Engineer: The target is an outer membrane beta-barrel protein from Rudanella, with this sequence: MKTYLLGLIYSLTFIVSYAQAQSPSSTRFWVSPGIGKATYPSMMIAMAIEPANTKTILSGRFSVNGEWIMHDTPGIRTAEWGLLYGRRLNNILVSAGVSYLSGAARGNYLYTDPNPYLGTGKVYEKINYKTIGIPMEVRYIAALKHVGIGLTAFGNVNTKRSFIGLNVSLYAGKMK

The starting design is a 63-residue minibinder: QFLEALARFLAAPAQFRRDNDHGGGHGDDDRDEEIERALIAAFQNPNSPLYQAFRDLFLAIQQ

This is the structural model for those sequences.
């Protein structure tokens, strides 16, 4: 856990250094890790470009929503790869697009492990699914020139496992 | 629990900015970069209040 957090911080530091080396320009670009919850714990990484002299946002996001500590077997998890188009209204960004989702859910109960390491020991059928969905998000970003912190309300509508959640997002890049 | 930890974390960056903004409205890029460097350093320091608030949020998400 500490290693992943330190690695994340150092990666963001490198991106900030790259952005600081750029000449002044009105085009924005950023990378944003986020952590939060959508029924289950959620982790997201997003990257975006906002072309100069427009309110347009083109972004991609990868998110994983599921149990960080498995309560029962199998663990519940949904991975999402999305491409989003949106608009900036000052510090508020609203986006939607198309996404691919892949995940696992629990089916019928099978048996209970008498000596569970974590959780209740219950074991269920693993049901895998893949689907296409409509990702949506609203981001509020409080930014300096090269870094920012924000709150993201995010969701996905699909036929298998829709979700809605909140995360805290960090930003590194050319924010202004 | 998650919402409470979220609220505490959202307050910490604002407090950090207020505590480290020593210049008035100068429009000086050097001042903004100084605040940015201090913010990054606080996230790299496990003892800083900002790092600890973020860690606590991370842990609360698991619950």
């Amino acid at each position: 856990m500490k290693t992943y957090l330190l690695g994340l911080i150092y990666s963001l530091t490198f991106i900030v250094s790259y952005a600081q080396a750029q000449s002044p320009s009105s085009t924005r670009f950023w990378v944003s890790p986020g952590i939060g919850k959508a029924t289950y714990p959620s982790m997201m990484i997003a990257m975006a470009i906002e072309p100069a002299n427009t309110k347009t946002i083109l972004s991609g996001r990868f998110s994983v929503n599921g149990e960080w500590i498995m309560h029962d077997t199998p663990g519940i998890r949904t991975a999402e790869w999305g491409l989003l188009y949106g608009r900036r209204l000052n510090n508020i960004l609203v986006s939607a697009g198309v996404s691919y989702l892949s995940g696992a859910a629990r089916g019928n109960y099978l048996y209970t492990d008498p000596n569970p390491y974590l959780g209740t020991g219950k074991v269920y059928e693993k049901i895998n699914y893949k689907t296409i969905g409509i990702p949506m998000e609203v981001r509020y970003i409080a930014a300096l020139k090269h870094v920012g912190i924000g709150l993201t309300a995010f969701g996905n509508v699909n036929t298998k496992r829709s979700f809605i959640g909140l995360n805290v997002s960090l930003y590194a890049g050319k924010m202004k | 629990q998650f919402l409470e930890a979220l609220a505490r974390f959202l307050a910490a960056p604002a407090q950090f900015r207020r505590d480290n903004d020593h210049g008035g409205g100068h429009g000086d890029d050097d001042r903004d970069e100084e605040i940015e460097r201090a913010l990054i350093a606080a996230f790299q320091n496990p003892n800083s209040p900002l790092y600890q608030a973020f860690r606590d949020l991370f842990l609360a998400i698991q619950q």

What is the site like?

Analyst: It is largely hydrophobic. The target presents helical residues such as L5, L6 and I9, and strand residues including I35, P41, M43, V147, I149, V168 and L170. Its loops add W68, L144 and the polar K145, H146 and K176. All structures and binding outcomes here are computed, not measured.

Engineer: Trial 1 makes P13A in binder helix 1 and I61A in helix 3. What happens?

Analyst: Predicted affinity is far higher, and this becomes the reference, the design that further substitutions build on. The start has no reliable placement on the target, whereas now A61 rests against target G36. A13 makes no lasting contact, but removing a proline may steady its helix. This trial alone cannot separate the two effects.

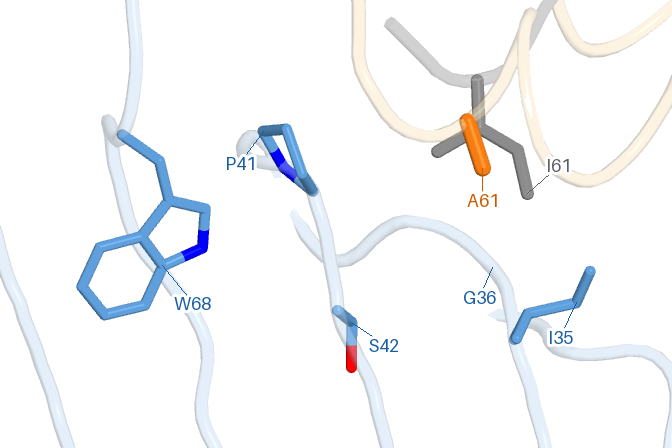
I61A near target I35, G36, P41 and W68, with the old side chain gray, the new one orange and target residues blue. The close-ups each come from a single predicted structure, whose polar contacts are dashed; the text counts only contacts that most of the models share.

Engineer: Trial 2 pairs F9Y in helix 1 with F43L in helix 2.

Analyst: Predicted affinity drops sharply, and no clear binding mode remains. In the reference, F9 lies against target I149 and V168, and F43 against target I9, I149 and L170. A hydroxyl may be costly to bury there, and leucine may underfill the space of a ring.

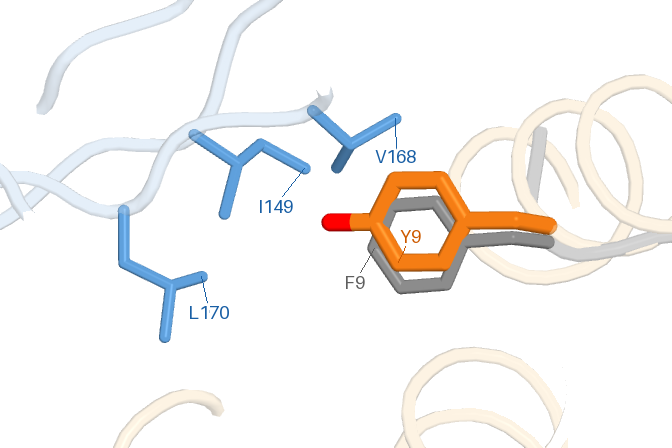
F9Y beside target I149, V168 and L170.

Engineer: What about trial 3, with F9L and, in helix 3, Y51N?

Analyst: The variant has much lower predicted affinity and cannot be placed reliably. Leucine keeps position 9 hydrophobic but offers target I149 and V168 less surface. Y51 covers target L5 and L6, which a short, polar asparagine probably cannot do. Either loss could be responsible.

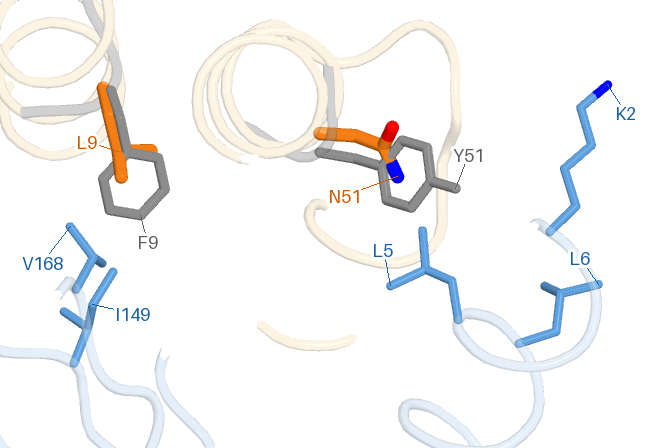
F9L and Y51N with target L5, L6, I149 and V168.

Engineer: Trial 4 puts F2D in helix 1 and Q44R in helix 2.

Analyst: Predicted affinity is far lower, with no settled pose. The reference's F2 lies over target G36 and K37, while Q44 touches target Y10 and hydrogen-bonds to target T13. Aspartate might seem suited to a nearby lysine, but it gives up the ring's broad surface, and arginine may not reproduce the hydrogen bond.

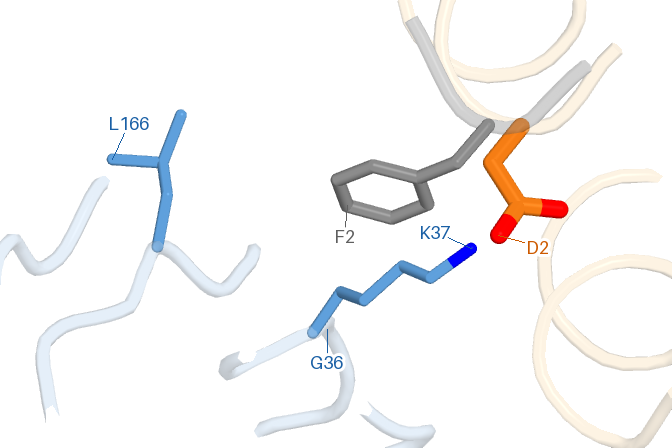
F2D near target G36, K37 and L166.

Engineer: Trial 5 combines E36Q in helix 2 with F54R, R55K and L57V in helix 3.

Analyst: Together they lower predicted affinity greatly and leave the placement uncertain. E36 normally hydrogen-bonds to the target backbone at H146 and V147, and to the H146 side chain. F54 contacts target L5, I35 and L170, R55 touches target L5, and L57 meets target I35 and V168. Burying a charge at position 54 is a plausible culprit, though all four could contribute.

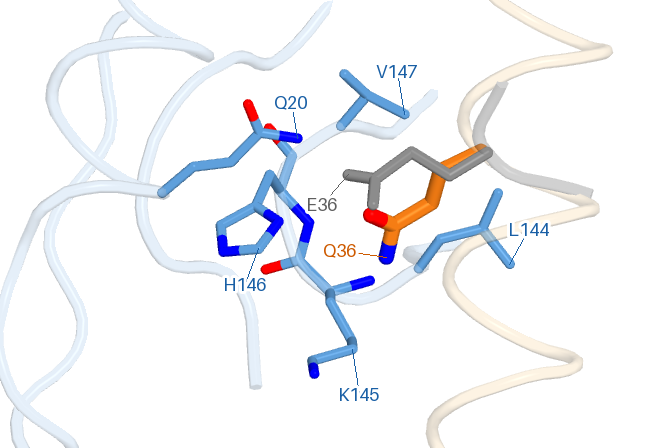
E36Q, overlaid on the reference pose, with target L144, K145, H146 and V147.

Engineer: Trial 6 spreads A12T, D30E, Y51F and L59E across the three helices.

Analyst: Predicted affinity is higher, and all four enter the reference. Positions 12 and 30 make no persistent target contact. F51 keeps the packing against target L5 and L6, and E59 touches target M1 as leucine did. Elsewhere, binder P46 reaches target L6, E36 shifts a backbone hydrogen bond from target V147 to K145, and Q44 loses its bond to target T13. Dropping a hydroxyl beside two leucines may help, but that change is not isolated.

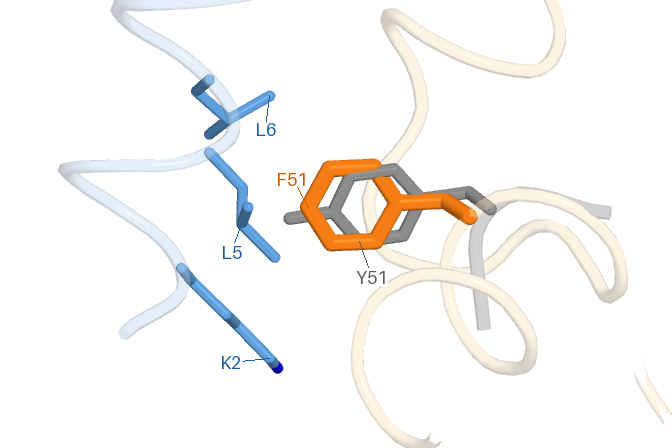
Y51F beside target K2, L5 and L6.

Engineer: How does trial 7 fare, with I40P in helix 2 and F51G?

Analyst: Predicted affinity falls steeply, and the binder has no dependable pose. In the reference, I40 sits against target V147, and proline probably distorts the helix there. Glycine removes the whole ring that covers target L5 and L6, and may loosen helix 3.

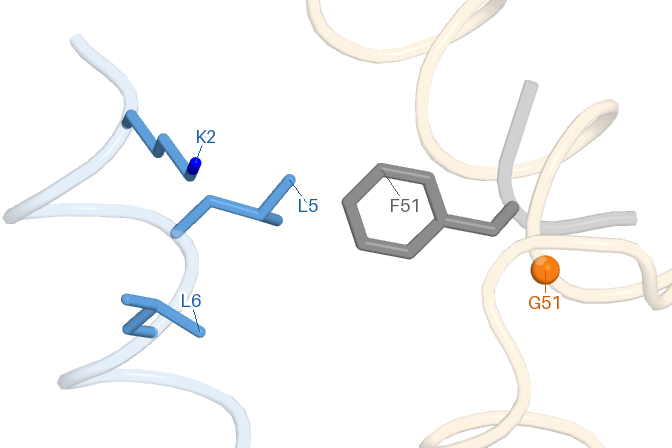
F51G with target K2, L5 and L6.

Engineer: Trial 8 restores two starting residues through E30D and A61I.

Analyst: Predicted affinity is essentially unchanged, so the reference stays. Position 30 still has no steady partner. Isoleucine reaches target I35, P41 and W68 as well as G36. Binder F2 gains target L166 and Q62 gains target W68, while E36 loses its bond to the target K145 backbone. More contact evidently need not mean a better design. Since isoleucine is tolerated here, P13A looks the likelier source of the gain in trial 1.

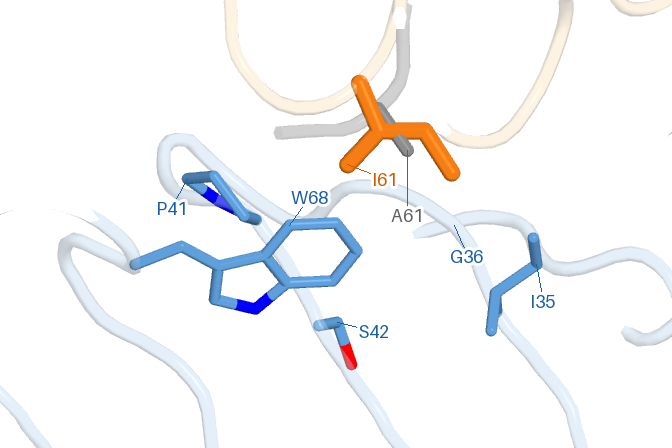
A61I among target I35, G36, P41 and W68.

Engineer: Trial 9 changes neighbours in binder helix 2, I35V and E36R.

Analyst: The result is far lower predicted affinity, without a well-defined complex. Binder I35 leans on target L144, and valine shortens that reach. E36 hydrogen-bonds to the backbone of target K145 and H146, and to the histidine side chain. Arginine cannot accept hydrogen bonds as a carboxylate does, and its charge probably suits this basic loop poorly.

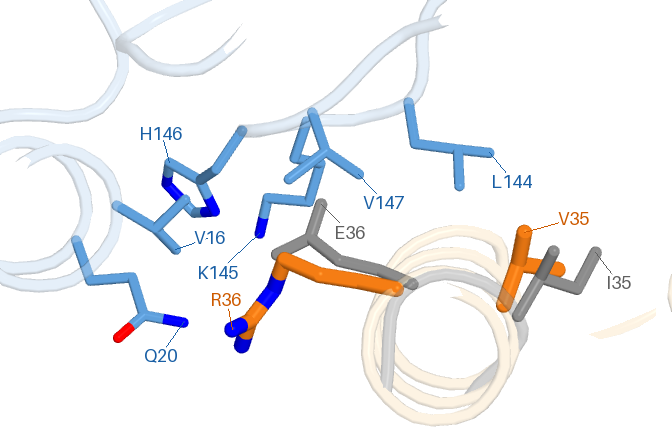
E36R and I35V, overlaid on the reference pose, with target L144, K145, H146 and V147.

Engineer: And E36W with Q44L, in trial 10?

Analyst: Predicted affinity is much lower, and no convincing pose emerges. Tryptophan puts a bulky ring where glutamate bonds to the target's K145 and H146. Leucine replaces the glutamine against target Y10. I suspect the lost hydrogen bonds, although the pairing leaves that open.

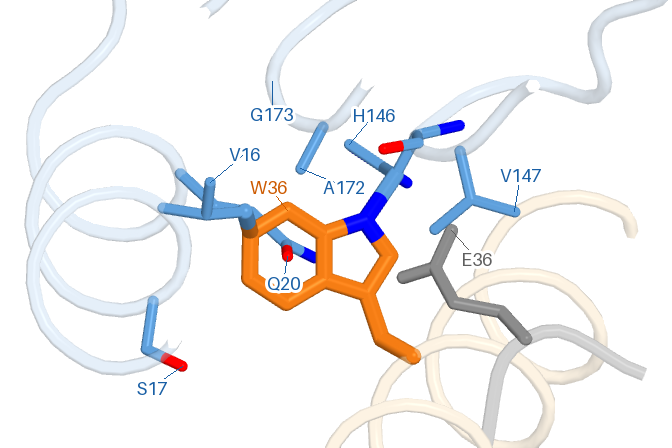
E36W near target V16, Q20, H146 and V147.

Engineer: Trial 11 makes L6W in binder helix 1, plus E36D, F43Y and E59R.

Analyst: There is a large fall in predicted affinity, and the binding mode is unresolved. Aspartate keeps the charge at 36 but may be too short to reach the target loop. Tyrosine brings a hydroxyl toward target I9, I149 and L170. Tryptophan adds bulk where binder L6 meets target L151, and arginine reverses the charge beside target M1. Any of these could matter.

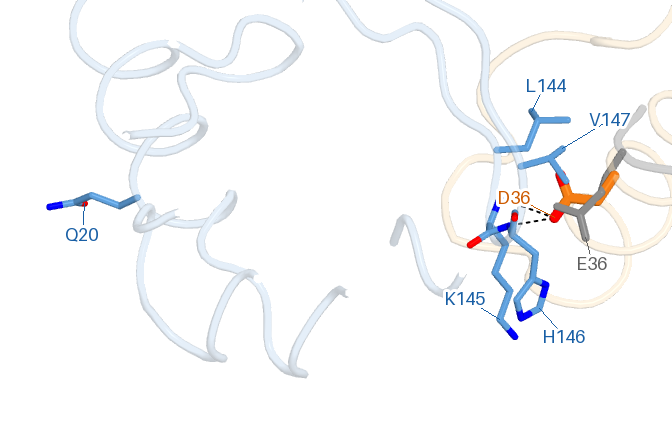
E36D beside target L144, K145, H146 and V147.

Engineer: Trial 12 tries D29E in helix 2 and Q62Y in helix 3.

Analyst: Predicted affinity is lower. Residue 29 only grazes target K145 in either form. Q62 just brushes target P41 and W68, whereas tyrosine sits against both and adds target M43. These contacts do not explain the decline.

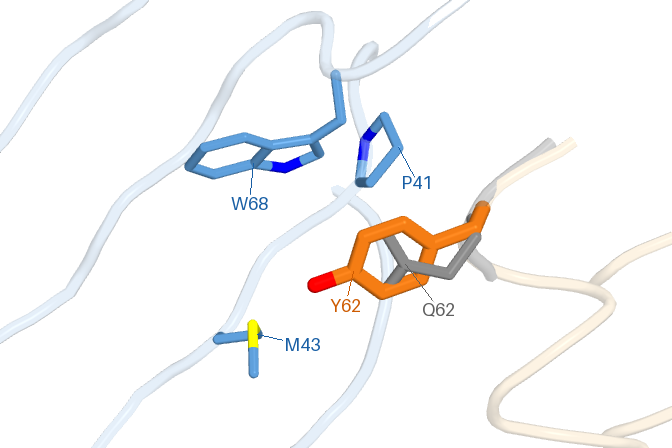
Q62Y with target P41, M43 and W68.

Engineer: Trial 13 places D32S, L39R, I40V and F43R along helix 2.

Analyst: Predicted affinity ends up far below the reference, with no reliable placement. Serine removes the salt bridge from D32 to target K176, and valine trims the side chain facing target V147. L39 and F43 both cover target I149, so two arginines there would probably bury charge against a nonpolar surface.

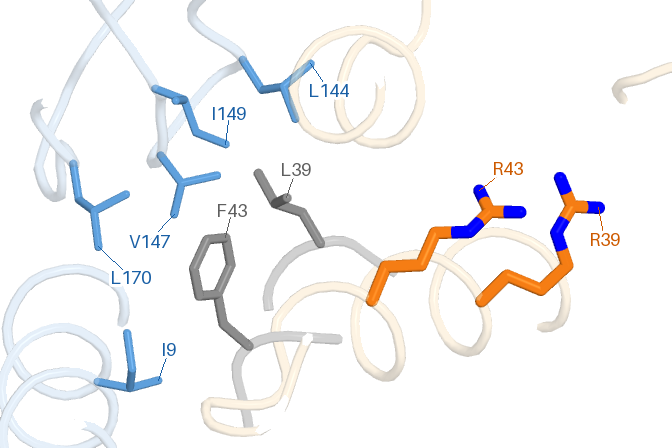
F43R and L39R, overlaid on the reference pose, with target I9, V147, I149 and L170.

Engineer: What do F2T and, in helix 2, E33D do in trial 14?

Analyst: They lower predicted affinity. D33 preserves the salt bridge to target K145, but T2 touches only target G36, losing K37. The packing also shifts: binder L3 picks up target K37, binder L6 moves from target L151 to N167 and V168, and F43 loses target I9 and I149. The ring at position 2 may help hold the wider interface in register.

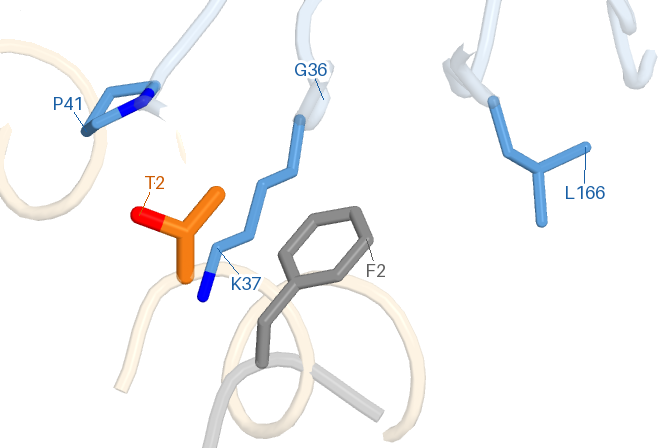
F2T near target G36, K37, P41 and L166.

Engineer: Trial 15 combines H26L, in a binder loop, with Q62M.

Analyst: Predicted affinity rises, and both are carried forward. Neither residue at 26 has a steady target contact. M62 settles against target P41, M43 and W68, a patch that glutamine hardly reaches. Tyrosine touches the same three in a variant that fares worse, so methionine's flexible shape may fit better. An indirect effect of L26 is also possible.

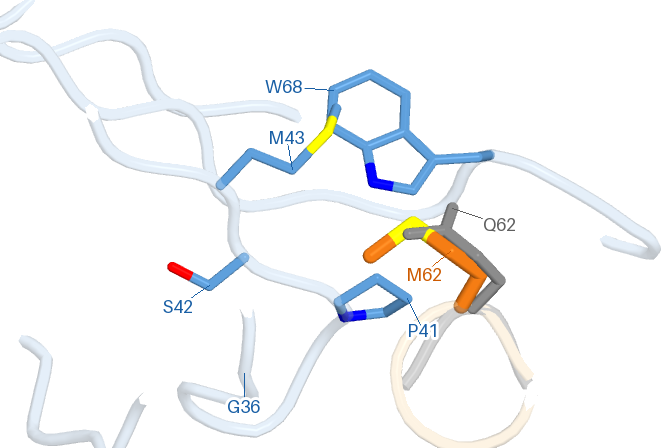
Q62M beside target P41, M43 and W68.

Engineer: Trial 16 makes F9R and, at the binder's C-terminus, Q63D.

Analyst: Predicted affinity is far lower, and the pose becomes uncertain. Q63 only skims target K37 and P41, whereas F9 rests on target I149 and V168. Putting a charge against those hydrophobic residues seems the likelier cause.

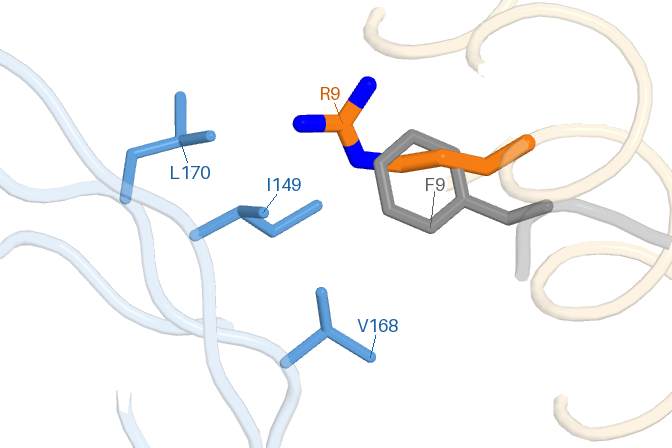
F9R with target I149, V168 and L170.

Engineer: Which design is best overall?

Analyst: The one from trial 15, carrying A12T, P13A, H26L, D30E, Y51F, L59E, I61A and Q62M. Its interface is confidently modelled, and its predicted affinity is far higher than the start's. Its sequence is: QFLEALARFLATAAQFRRDNDHGGGLGDDERDEEIERALIAAFQNPNSPLFQAFRDLFEAAMQ

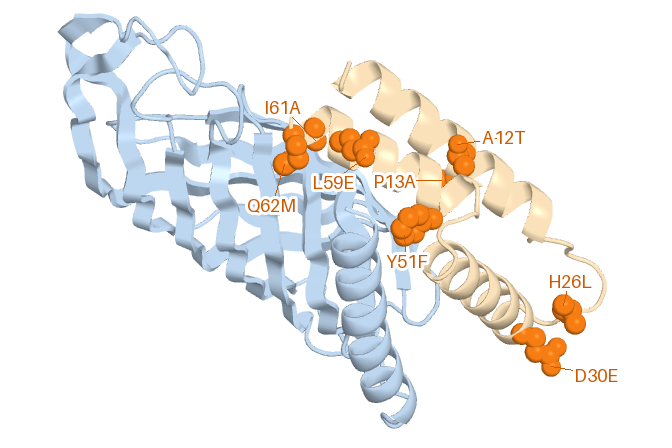
The final complex, with the target pale blue, the binder pale orange and side chains that differ from the start as orange spheres.

Engineer: So what does this target want from a binder?

Analyst: The predictions favor a broad hydrophobic face on three intact helices. Binder F2, F9, L39, I40 and L57 cover the target's strands, F43, F54 and F58 span its strand and helical residues, and F51 lies on target L5 and L6. Methionine at 62 appears to suit the patch around target W68, while position 61 accepts alanine or isoleucine.

They also favor acidic side chains facing the target's basic loops: D32 for target K176, E33 for target K145, and glutamate at 36 for the backbone of target K145 and H146. Every variant replacing E36 has far lower predicted affinity, though always alongside other substitutions, so lessons about single positions remain inferences. On that evidence, avoid proline or glycine within the helices, charged or polar groups in the middle of the hydrophobic face, and smaller replacements for its phenylalanines.